# Design review: an antibody Fv against a Streptomyces acyl carrier protein

Target, an acyl carrier protein from Streptomyces: MTKGQPGGSSGRAAGEEQGTMAGAVYEKLVKILDETFGVEVEMIRAEATLSALELDSLAVAELAAMVQDEFGIKMSSADVGKGSTLAEVAAVIDAKMMSVAVAGS

Starting Fv, with heavy (HC) and light (LC) chains each numbered sequentially: VH: EVKLEESGGGLVQPGGSMKLSCVASGIKLSRYIASWVRQSPEKGLEWVAEIKSKKQGSATHYAASVKGRFTISRDDSKSSVYLQMNNLRPEDTGIYYCTTKKHPYGGMEYWGQGTSLTVSS VL: DIVLTQSPASLAVSLGQRATISCRASESLEKYGHSILNWFQQRPGQPPKLLIYAASELQSGVPARFSGSGSGTDFSLNIHPMEEDDTAMYFCQQGLSYPFTFGGGTKLEIK

In silico complex, binder last:
Amino acid sequence: MTKGQPGGSSGRAAGEEQGTMAGAVYEKLVKILDETFGVEVEMIRAEATLSALELDSLAVAELAAMVQDEFGIKMSSADVGKGSTLAEVAAVIDAKMMSVAVAGS
Amino acid sequence: EVKLEESGGGLVQPGGSMKLSCVASGIKLSRYIASWVRQSPEKGLEWVAEIKSKKQGSATHYAASVKGRFTISRDDSKSSVYLQMNNLRPEDTGIYYCTTKKHPYGGMEYWGQGTSLTVSS
Amino acid sequence: DIVLTQSPASLAVSLGQRATISCRASESLEKYGHSILNWFQQRPGQPPKLLIYAASELQSGVPARFSGSGSGTDFSLNIHPMEEDDTAMYFCQQGLSYPFTFGGGTKLEIK
């Protein structure tokens, strides 16, 4: 019948950029932890909690603010805490960026 | 045990120059933000300068009273922070402390014992 | 520049009683739900020692008889019970914006 949606332009491009953005999001998060918070790079892994990286509540709030500014999204205390893993933080960022991108089209 | 040790203070004439050093042990200084804070009876505690880590571009910030005359720098391979002070004024007299913090909004956690600077004819 | 005003300038407190030192900022120190206000103790002939950061967070190795409270522009340091070793100068300091500034200090001594 129809070839379906030309997924390339909107759907497929969003999917590929999501994957690329997820990798890019995680890489930027690692860079912030390393450069601003002085976390040893060898300790930075997706399953590590922010508390395991020795970030206290003030540092987590600062991280959330930097993420908010870097990625143009809203971050709240419900989105990130000391118990959050880096994978969870990256996923929250990625989901919020996807929400903004869809709304803007 | 963390230890910061300042040196290089002394007596200097107005208009003169002096370089202060701070050597850190017991921490990996490259991961810390370093500052100089001075103290005098007349002005109390006064933040002077800050230098961020190399990965943060070693960004520097200065109090208005010293900007253009003082230069903060770091050499992480020597675990050291420096303060080059030029065109010194009597108002620069005081005890100069080296201090470090982990995070931009964190507290100044480690302090040296201070080195005394006197700018007088 | 953010001005920090401490009161009182001098305070004498009996052993075992409560000492309260106030710090008021000329503008809010709030950032992301935290107040970026630190407290330092300075004993004679010694450098400042960090007691409290982020208004109410106790620094590692500091006795629990020290506590901080307040938010926005109004802050307090409490010492309870007062001990002889607490005779010192106390300073508040804001770490929110350049230039970082200190209060004028409070001299605390045993009555």

Every structure and every effect on binding described here is computed rather than measured.

## 1. HC K52→R

The first substitution exchanges one basic side chain for another in CDR-H2, where HC K52 has no steady contact with the target. Following HC K52→R, the target is predicted to be bound about as well as by the starting design. The arginine finds no lasting partner either, and the lysine stays.

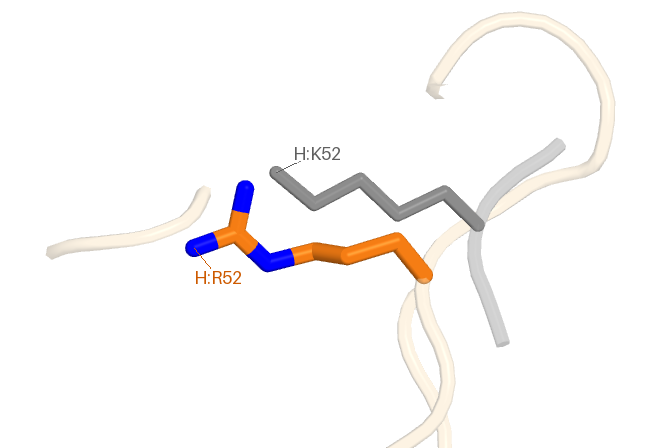
HC K52→R, with the old side chain gray and the new one orange; target residues, blue in close-ups, are too distant to appear here. Here and below, any dashes link polar atoms that lie close in one sampled model; the text follows the consensus of the predictions, so the two can differ.

## 2. HC Y105→H / LC H34→E

HC Y105 in CDR-H3 rests against target L58 and E62, and LC H34 in CDR-L1 against target S57 and L58. Predicted affinity is diminished versus the starting design, so both substitutions are dropped. The complex cannot be modelled reliably. A smaller ring may cover the target less well, and glutamate may suit its acidic surface poorly, but the effects are not separated.

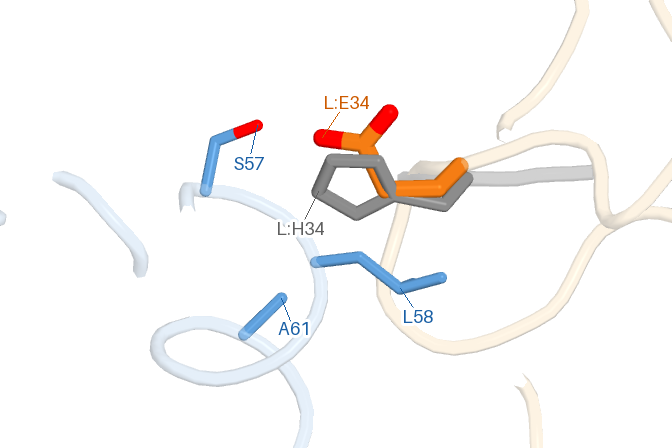
LC H34→E, with target S57, L58 and A61.

## 3. HC G107→R / LC Q59→A

Neither HC G107 in CDR-H3 nor LC Q59 in CDR-L2 consistently touches the target. What this variant does to modelled binding, relative to the starting design, is improve it, and both substitutions are carried forward. HC R107 forms a salt bridge with target D56, while LC A59 stays out of contact. The new charge pair is a plausible explanation, although neither change is tested alone.

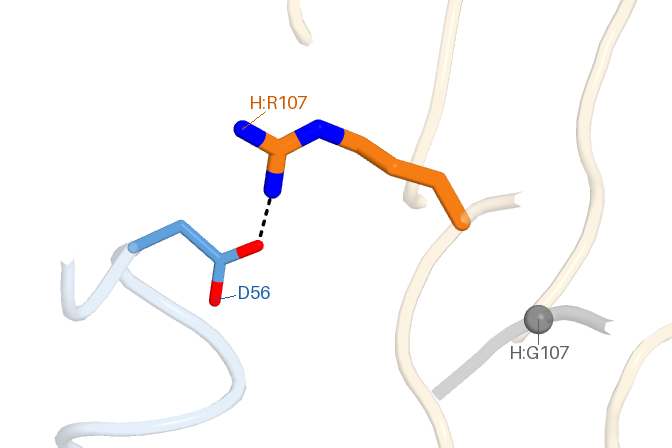
HC G107→R, with target D56.

## 4. HC R31→K / HC K102→E / LC E57→R

HC R31 in CDR-H1 forms salt bridges with target D34 and E40 and lies against G38. HC K102 in CDR-H3 pairs with target E54, and LC E57 in CDR-L2 grazes target S57. As a result of these substitutions, predicted affinity falls far below that of the best design so far, and none is kept. No dependable binding geometry emerges. Putting an acid where a lysine met target E54 could cause repulsion, though the other changes may contribute.

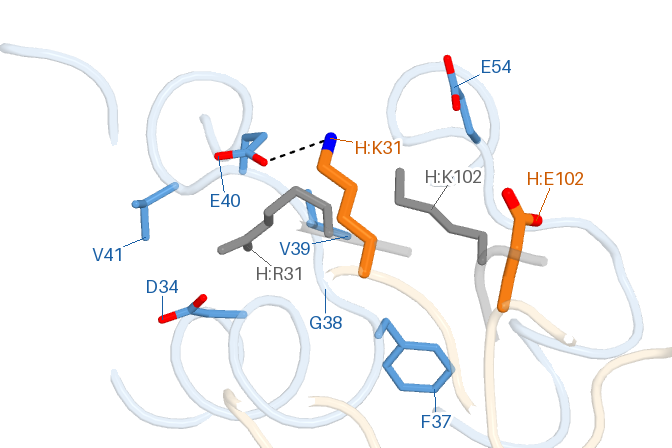
HC R31→K / HC K102→E, with target D34, G38, E40 and E54 among the residues drawn.

## 5. HC R31→G / HC Y32→W

Both positions lie in CDR-H1, where HC R31 bridges target D34 and E40 and HC Y32 only brushes target E54. Following these substitutions, the target is expected to be bound worse than by the best design so far, which stands. The Fv's placement is uncertain. Glycine cannot replace the arginine's salt bridges, and the effect of the bulkier tryptophan is unresolved.

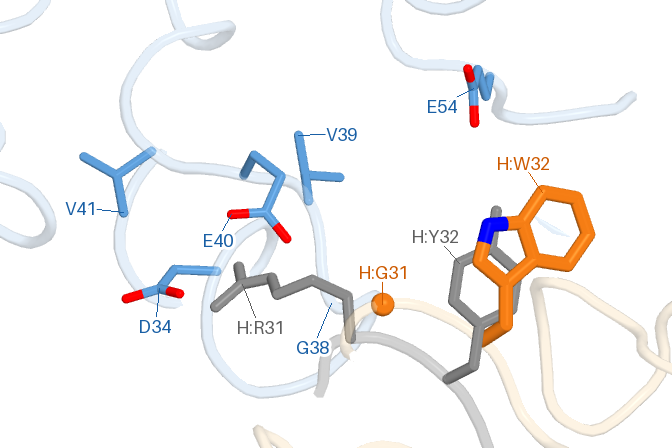
HC R31→G / HC Y32→W, near target D34, G38, E40 and E54.

## 6. HC S53→R

HC S53 is a short CDR-H2 residue with no stable target partner. Computed affinity is improved over the best design so far, and the substitution is kept.

HC R53 hydrogen-bonds to the backbone of target E35 and T36 and sits against G38. HC P104 also gains contact with target F37 and E62. Carbonyls near a helix's C-terminal end are often free to accept hydrogen bonds, and arginine probably supplies the reach and donor groups to use them.

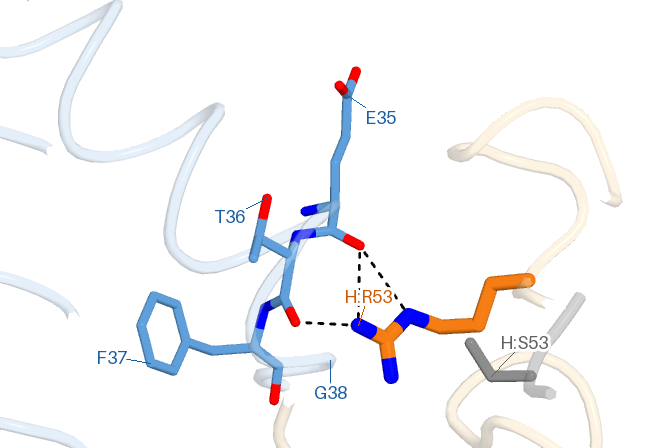
HC S53→R, with target E35, T36, F37 and G38.

## 7. HC R53→H / LC Y32→W / LC E57→F

HC R53 holds the backbone of target E35 and T36, LC Y32 in CDR-L1 covers target A61, E62 and A65, and LC E57 skims target S57. What this variant does to predicted binding is reduce it, leaving the best design so far unchanged.

HC H53 touches target T36 but loses the backbone hydrogen bonds, and HC P104 parts from target F37. Both LC replacements preserve their contacts. This suggests that histidine is too short here, without isolating it as the cause.

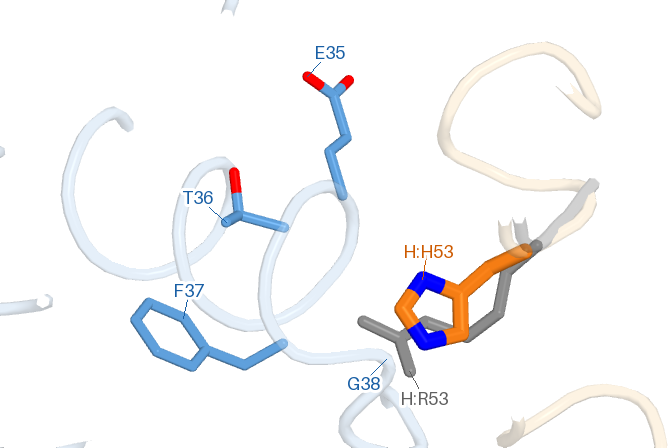
HC R53→H near target E35, T36, F37 and G38, with the old binder laid onto the new pose.

## 8. LC I36→L

LC I36 in CDR-L1 makes a hydrophobic contact with target L58. With leucine in its place, predicted affinity roughly holds. LC L36 meets the same residue, so either aliphatic shape seems adequate, although HC K102 loses contact with target G38. The isoleucine stays.

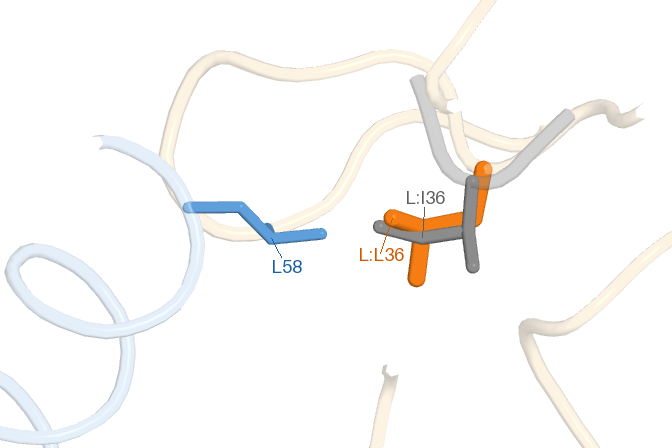
LC I36→L, with target L58.

## 9. HC K28→T / HC R31→N / HC K55→N

HC K28 in CDR-H1 pairs with target E40, while HC R31 and CDR-H2 residue HC K55 both pair with target D34. HC R31 now also hydrogen-bonds to the backbone of target D34, G38 and V39. Predicted affinity is greatly diminished versus the best design so far, and the variant is dropped. No trustworthy pose results, plausibly because these shorter, neutral side chains remove the positive charges facing the acidic patch.

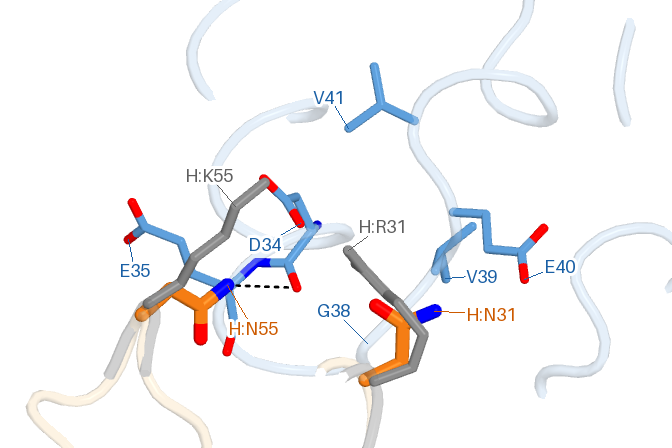
HC R31→N / HC K55→N, near target D34, E35, G38 and E40.

## 10. HC R31→K / LC Y53→R / LC E57→K

HC R31 engages target D34 and the nearby loop backbone. Framework residue LC Y53 now only grazes target D56, as LC E57 does target S57. What these substitutions do to computed binding is reduce it sharply, and they are discarded.

The new contacts cannot be assigned with confidence. Lysine keeps arginine's charge but lacks its broad hydrogen-bonding group, which could matter at HC 31 both here and in variant 4. Each case includes other changes, however.

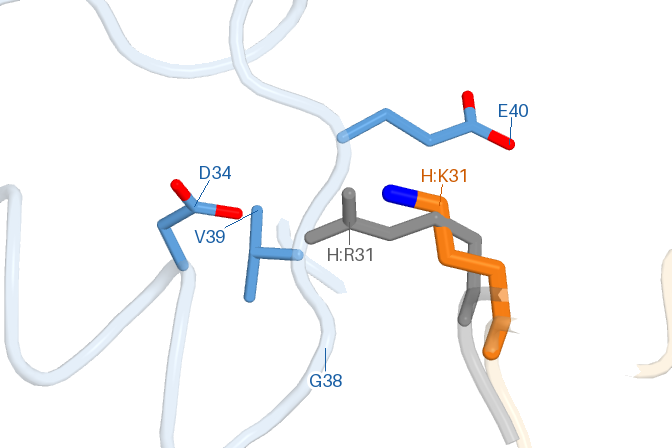
HC R31→K, with target D34, G38, V39 and E40.

## 11. HC R31→E

This single substitution reverses the charge of the residue that contacts target D34, G38, V39 and E40. As a result, predicted affinity decreases steeply, and the arginine stays. Although no reliable structure is obtained, the loss traces to this position alone. Glutamate's side chain cannot donate the hydrogen bonds to the backbone and probably repels the target's acids.

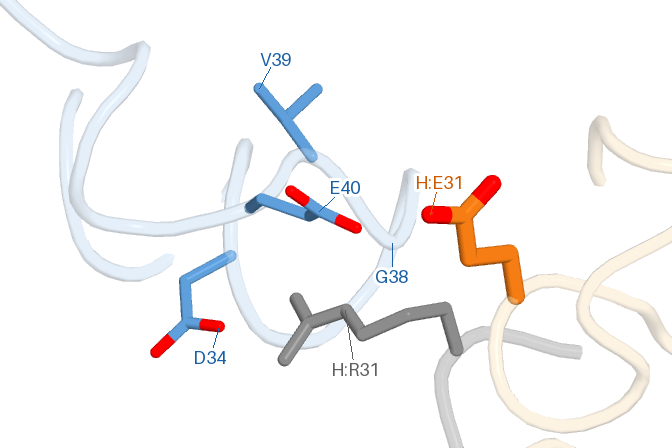
HC R31→E, with target D34, G38, V39 and E40.

## 12. LC A54→G

LC A54 in CDR-L2 has only a glancing contact with target L58. Following LC A54→G, the target is expected to be bound about as well as by the best design so far. The contact disappears with the methyl group, suggesting that it contributes little. The glycine is not adopted.

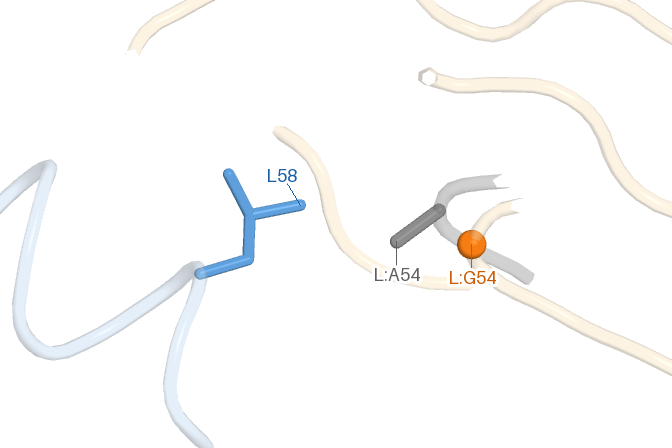
LC A54→G, with target L58.

## 13. HC Y105→L / HC R107→K / LC Y32→R

HC Y105 meets target E62 through packing and a backbone hydrogen bond, HC R107 pairs with target D56, and LC Y32 spans target A61, E62 and A65. Modelled affinity is diminished versus the best design so far, so nothing is carried forward.

HC K107 keeps the salt bridge, but HC L105 loses the hydrogen bond and LC R32 rests only on target A65. HC R31, K102 and P104 also shed contacts. Poorer coverage of the target helix may unsettle the wider interface, though no single substitution can be blamed.

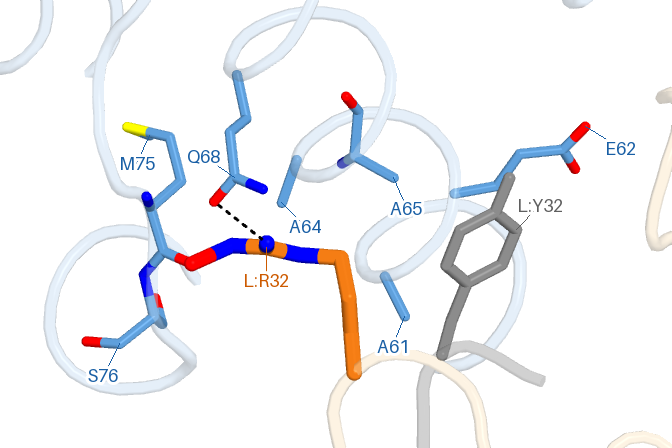
LC Y32→R, with target A61, E62, A65 and their neighbours.

## 14. HC R107→Y / LC K31→N / LC Y53→D

HC R107 forms its salt bridge with target D56, which LC Y53 lightly touches, and LC K31 in CDR-L1 brushes target L58. The variant's predicted effect on binding, relative to the best design so far, is to reduce it, and it is set aside.

All three new residues make only marginal contacts. The bridge to target D56 is gone, and HC R31 loses its hold on target D34 and its packing against G38. Removing two positive charges while adding a negative one probably suits this acidic surface poorly.

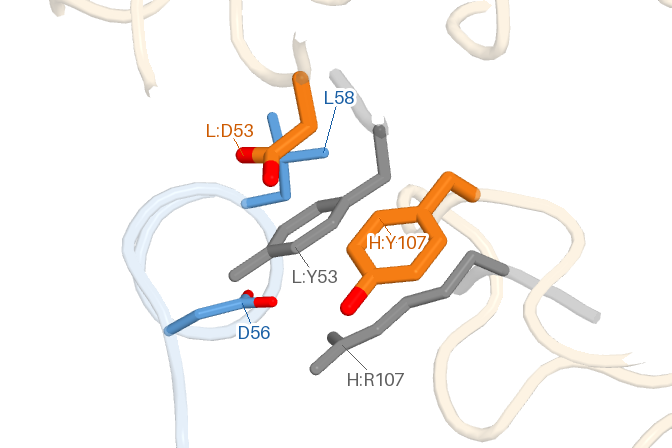
HC R107→Y / LC Y53→D, with target D56 and L58.

## 15. HC K55→I

HC K55 lies against target D34 and E35 and forms a salt bridge with the former. What isoleucine does to predicted binding is essentially nothing, and the lysine stays. HC I55 touches only target E35, whose backbone gains a hydrogen bond from HC Q56. That bond may offset the lost bridge, or the bridge may matter little.

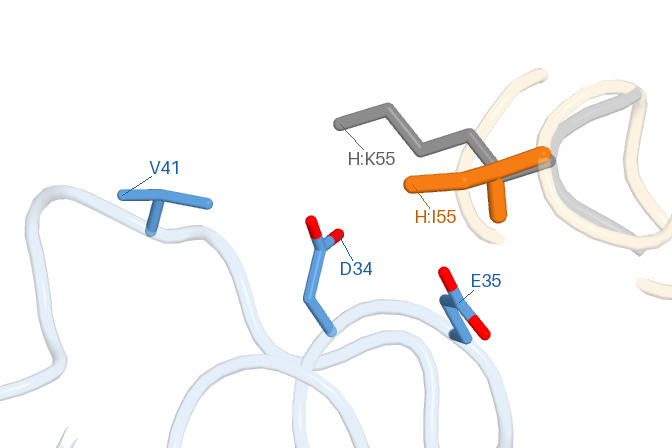
HC K55→I, with target D34, E35 and V41.

## 16. HC P104→T

HC P104 in CDR-H3 nestles against target T36, F37 and E62. After the change to threonine, computed affinity roughly holds, and the proline is retained. HC T104 has no persistent contact and HC K102 leaves target G38, but HC H103 gains a hydrogen bond to target E62, which may compensate.

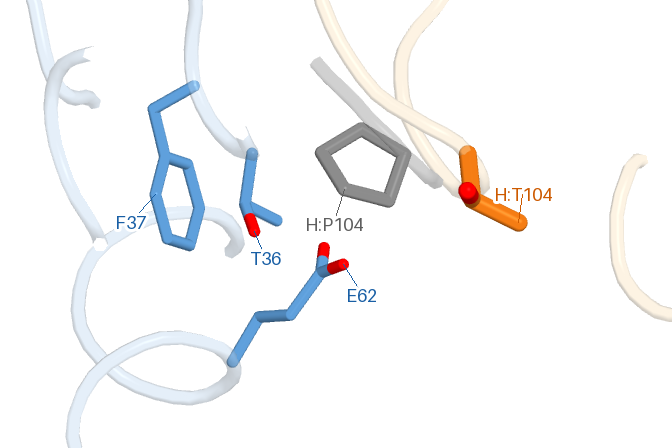
HC P104→T, with target T36, F37 and E62.

## 17. HC Y32→Q / HC M108→F / LC E57→D

At this stage neither HC Y32 nor CDR-H3 residue HC M108 steadily touches the target, and LC E57 just reaches target S57. Following these substitutions, the target is predicted to be bound better than by the best design so far, and all three are kept. None of the new residues makes a steady contact, so contacts do not explain the gain. An indirect effect on loop shape is possible.

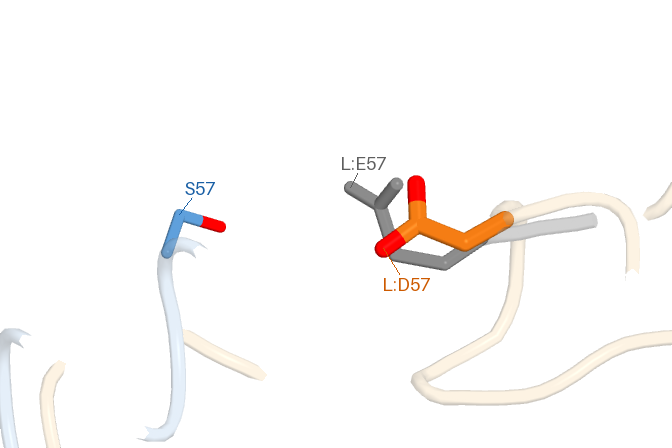
LC E57→D, with target S57.

## 18. HC E109→K

This substitution reverses a charge in CDR-H3, at a position with no regular target contact. Predicted affinity is diminished versus the best design so far, and the glutamate stays. HC K109 finds no target partner either, leaving the loss unexplained by contacts. The glutamate may help support the loop.

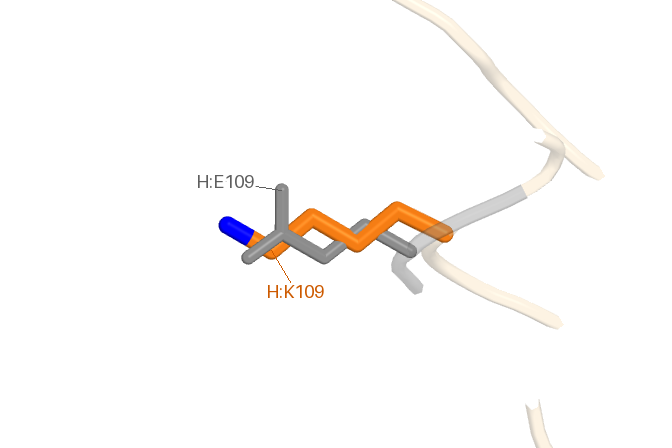
HC E109→K, with no target residue near enough to be drawn.

## The final design and what the target favors

The best design overall is variant 17, which carries HC Y32→Q / HC S53→R / HC G107→R / HC M108→F / LC E57→D / LC Q59→A. It is predicted to bind far better than the starting design, with moderate confidence in the modelled interface.

Final sequence: VH: EVKLEESGGGLVQPGGSMKLSCVASGIKLSRQIASWVRQSPEKGLEWVAEIKRKKQGSATHYAASVKGRFTISRDDSKSSVYLQMNNLRPEDTGIYYCTTKKHPYGRFEYWGQGTSLTVSS VL: DIVLTQSPASLAVSLGQRATISCRASESLEKYGHSILNWFQQRPGQPPKLLIYAASDLASGVPARFSGSGSGTDFSLNIHPMEEDDTAMYFCQQGLSYPFTFGGGTKLEIK

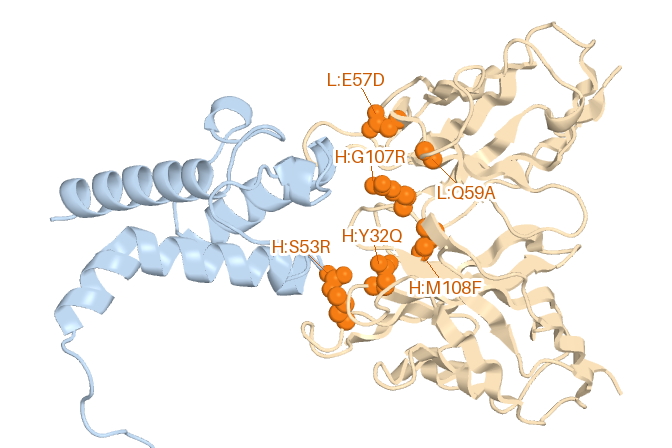
The final complex, with the target pale blue, the Fv pale orange and side chains that differ from the start as orange spheres.

The predictions favor long, basic side chains placed where they reach the target's acids or backbone carbonyls. The clearest cases are arginine at HC 31, against target D34 and the G38 to E40 loop, and arginine at HC 53, against the backbone of target E35 and T36. HC K28, K102 and R107 pair with target E40, E54 and D56 respectively, though support for them comes only from combined substitutions.

Beside these charges, the models favor rings and nonpolar side chains along the target helix from S57 to A65: tyrosine at HC 105 and LC 32, histidine at LC 34, and isoleucine or leucine at LC 36. HC H103 covers target F37 and A59 but is untested. HC 52, HC 55, HC 104 and LC 54 each tolerate the one alternative tried.

The predictions argue against replacing HC R31, shortening HC R53, or introducing acids that face the target. They also discourage adding positive charge indiscriminately: where a new basic residue accompanies a predicted gain, it has a specific partner on the target.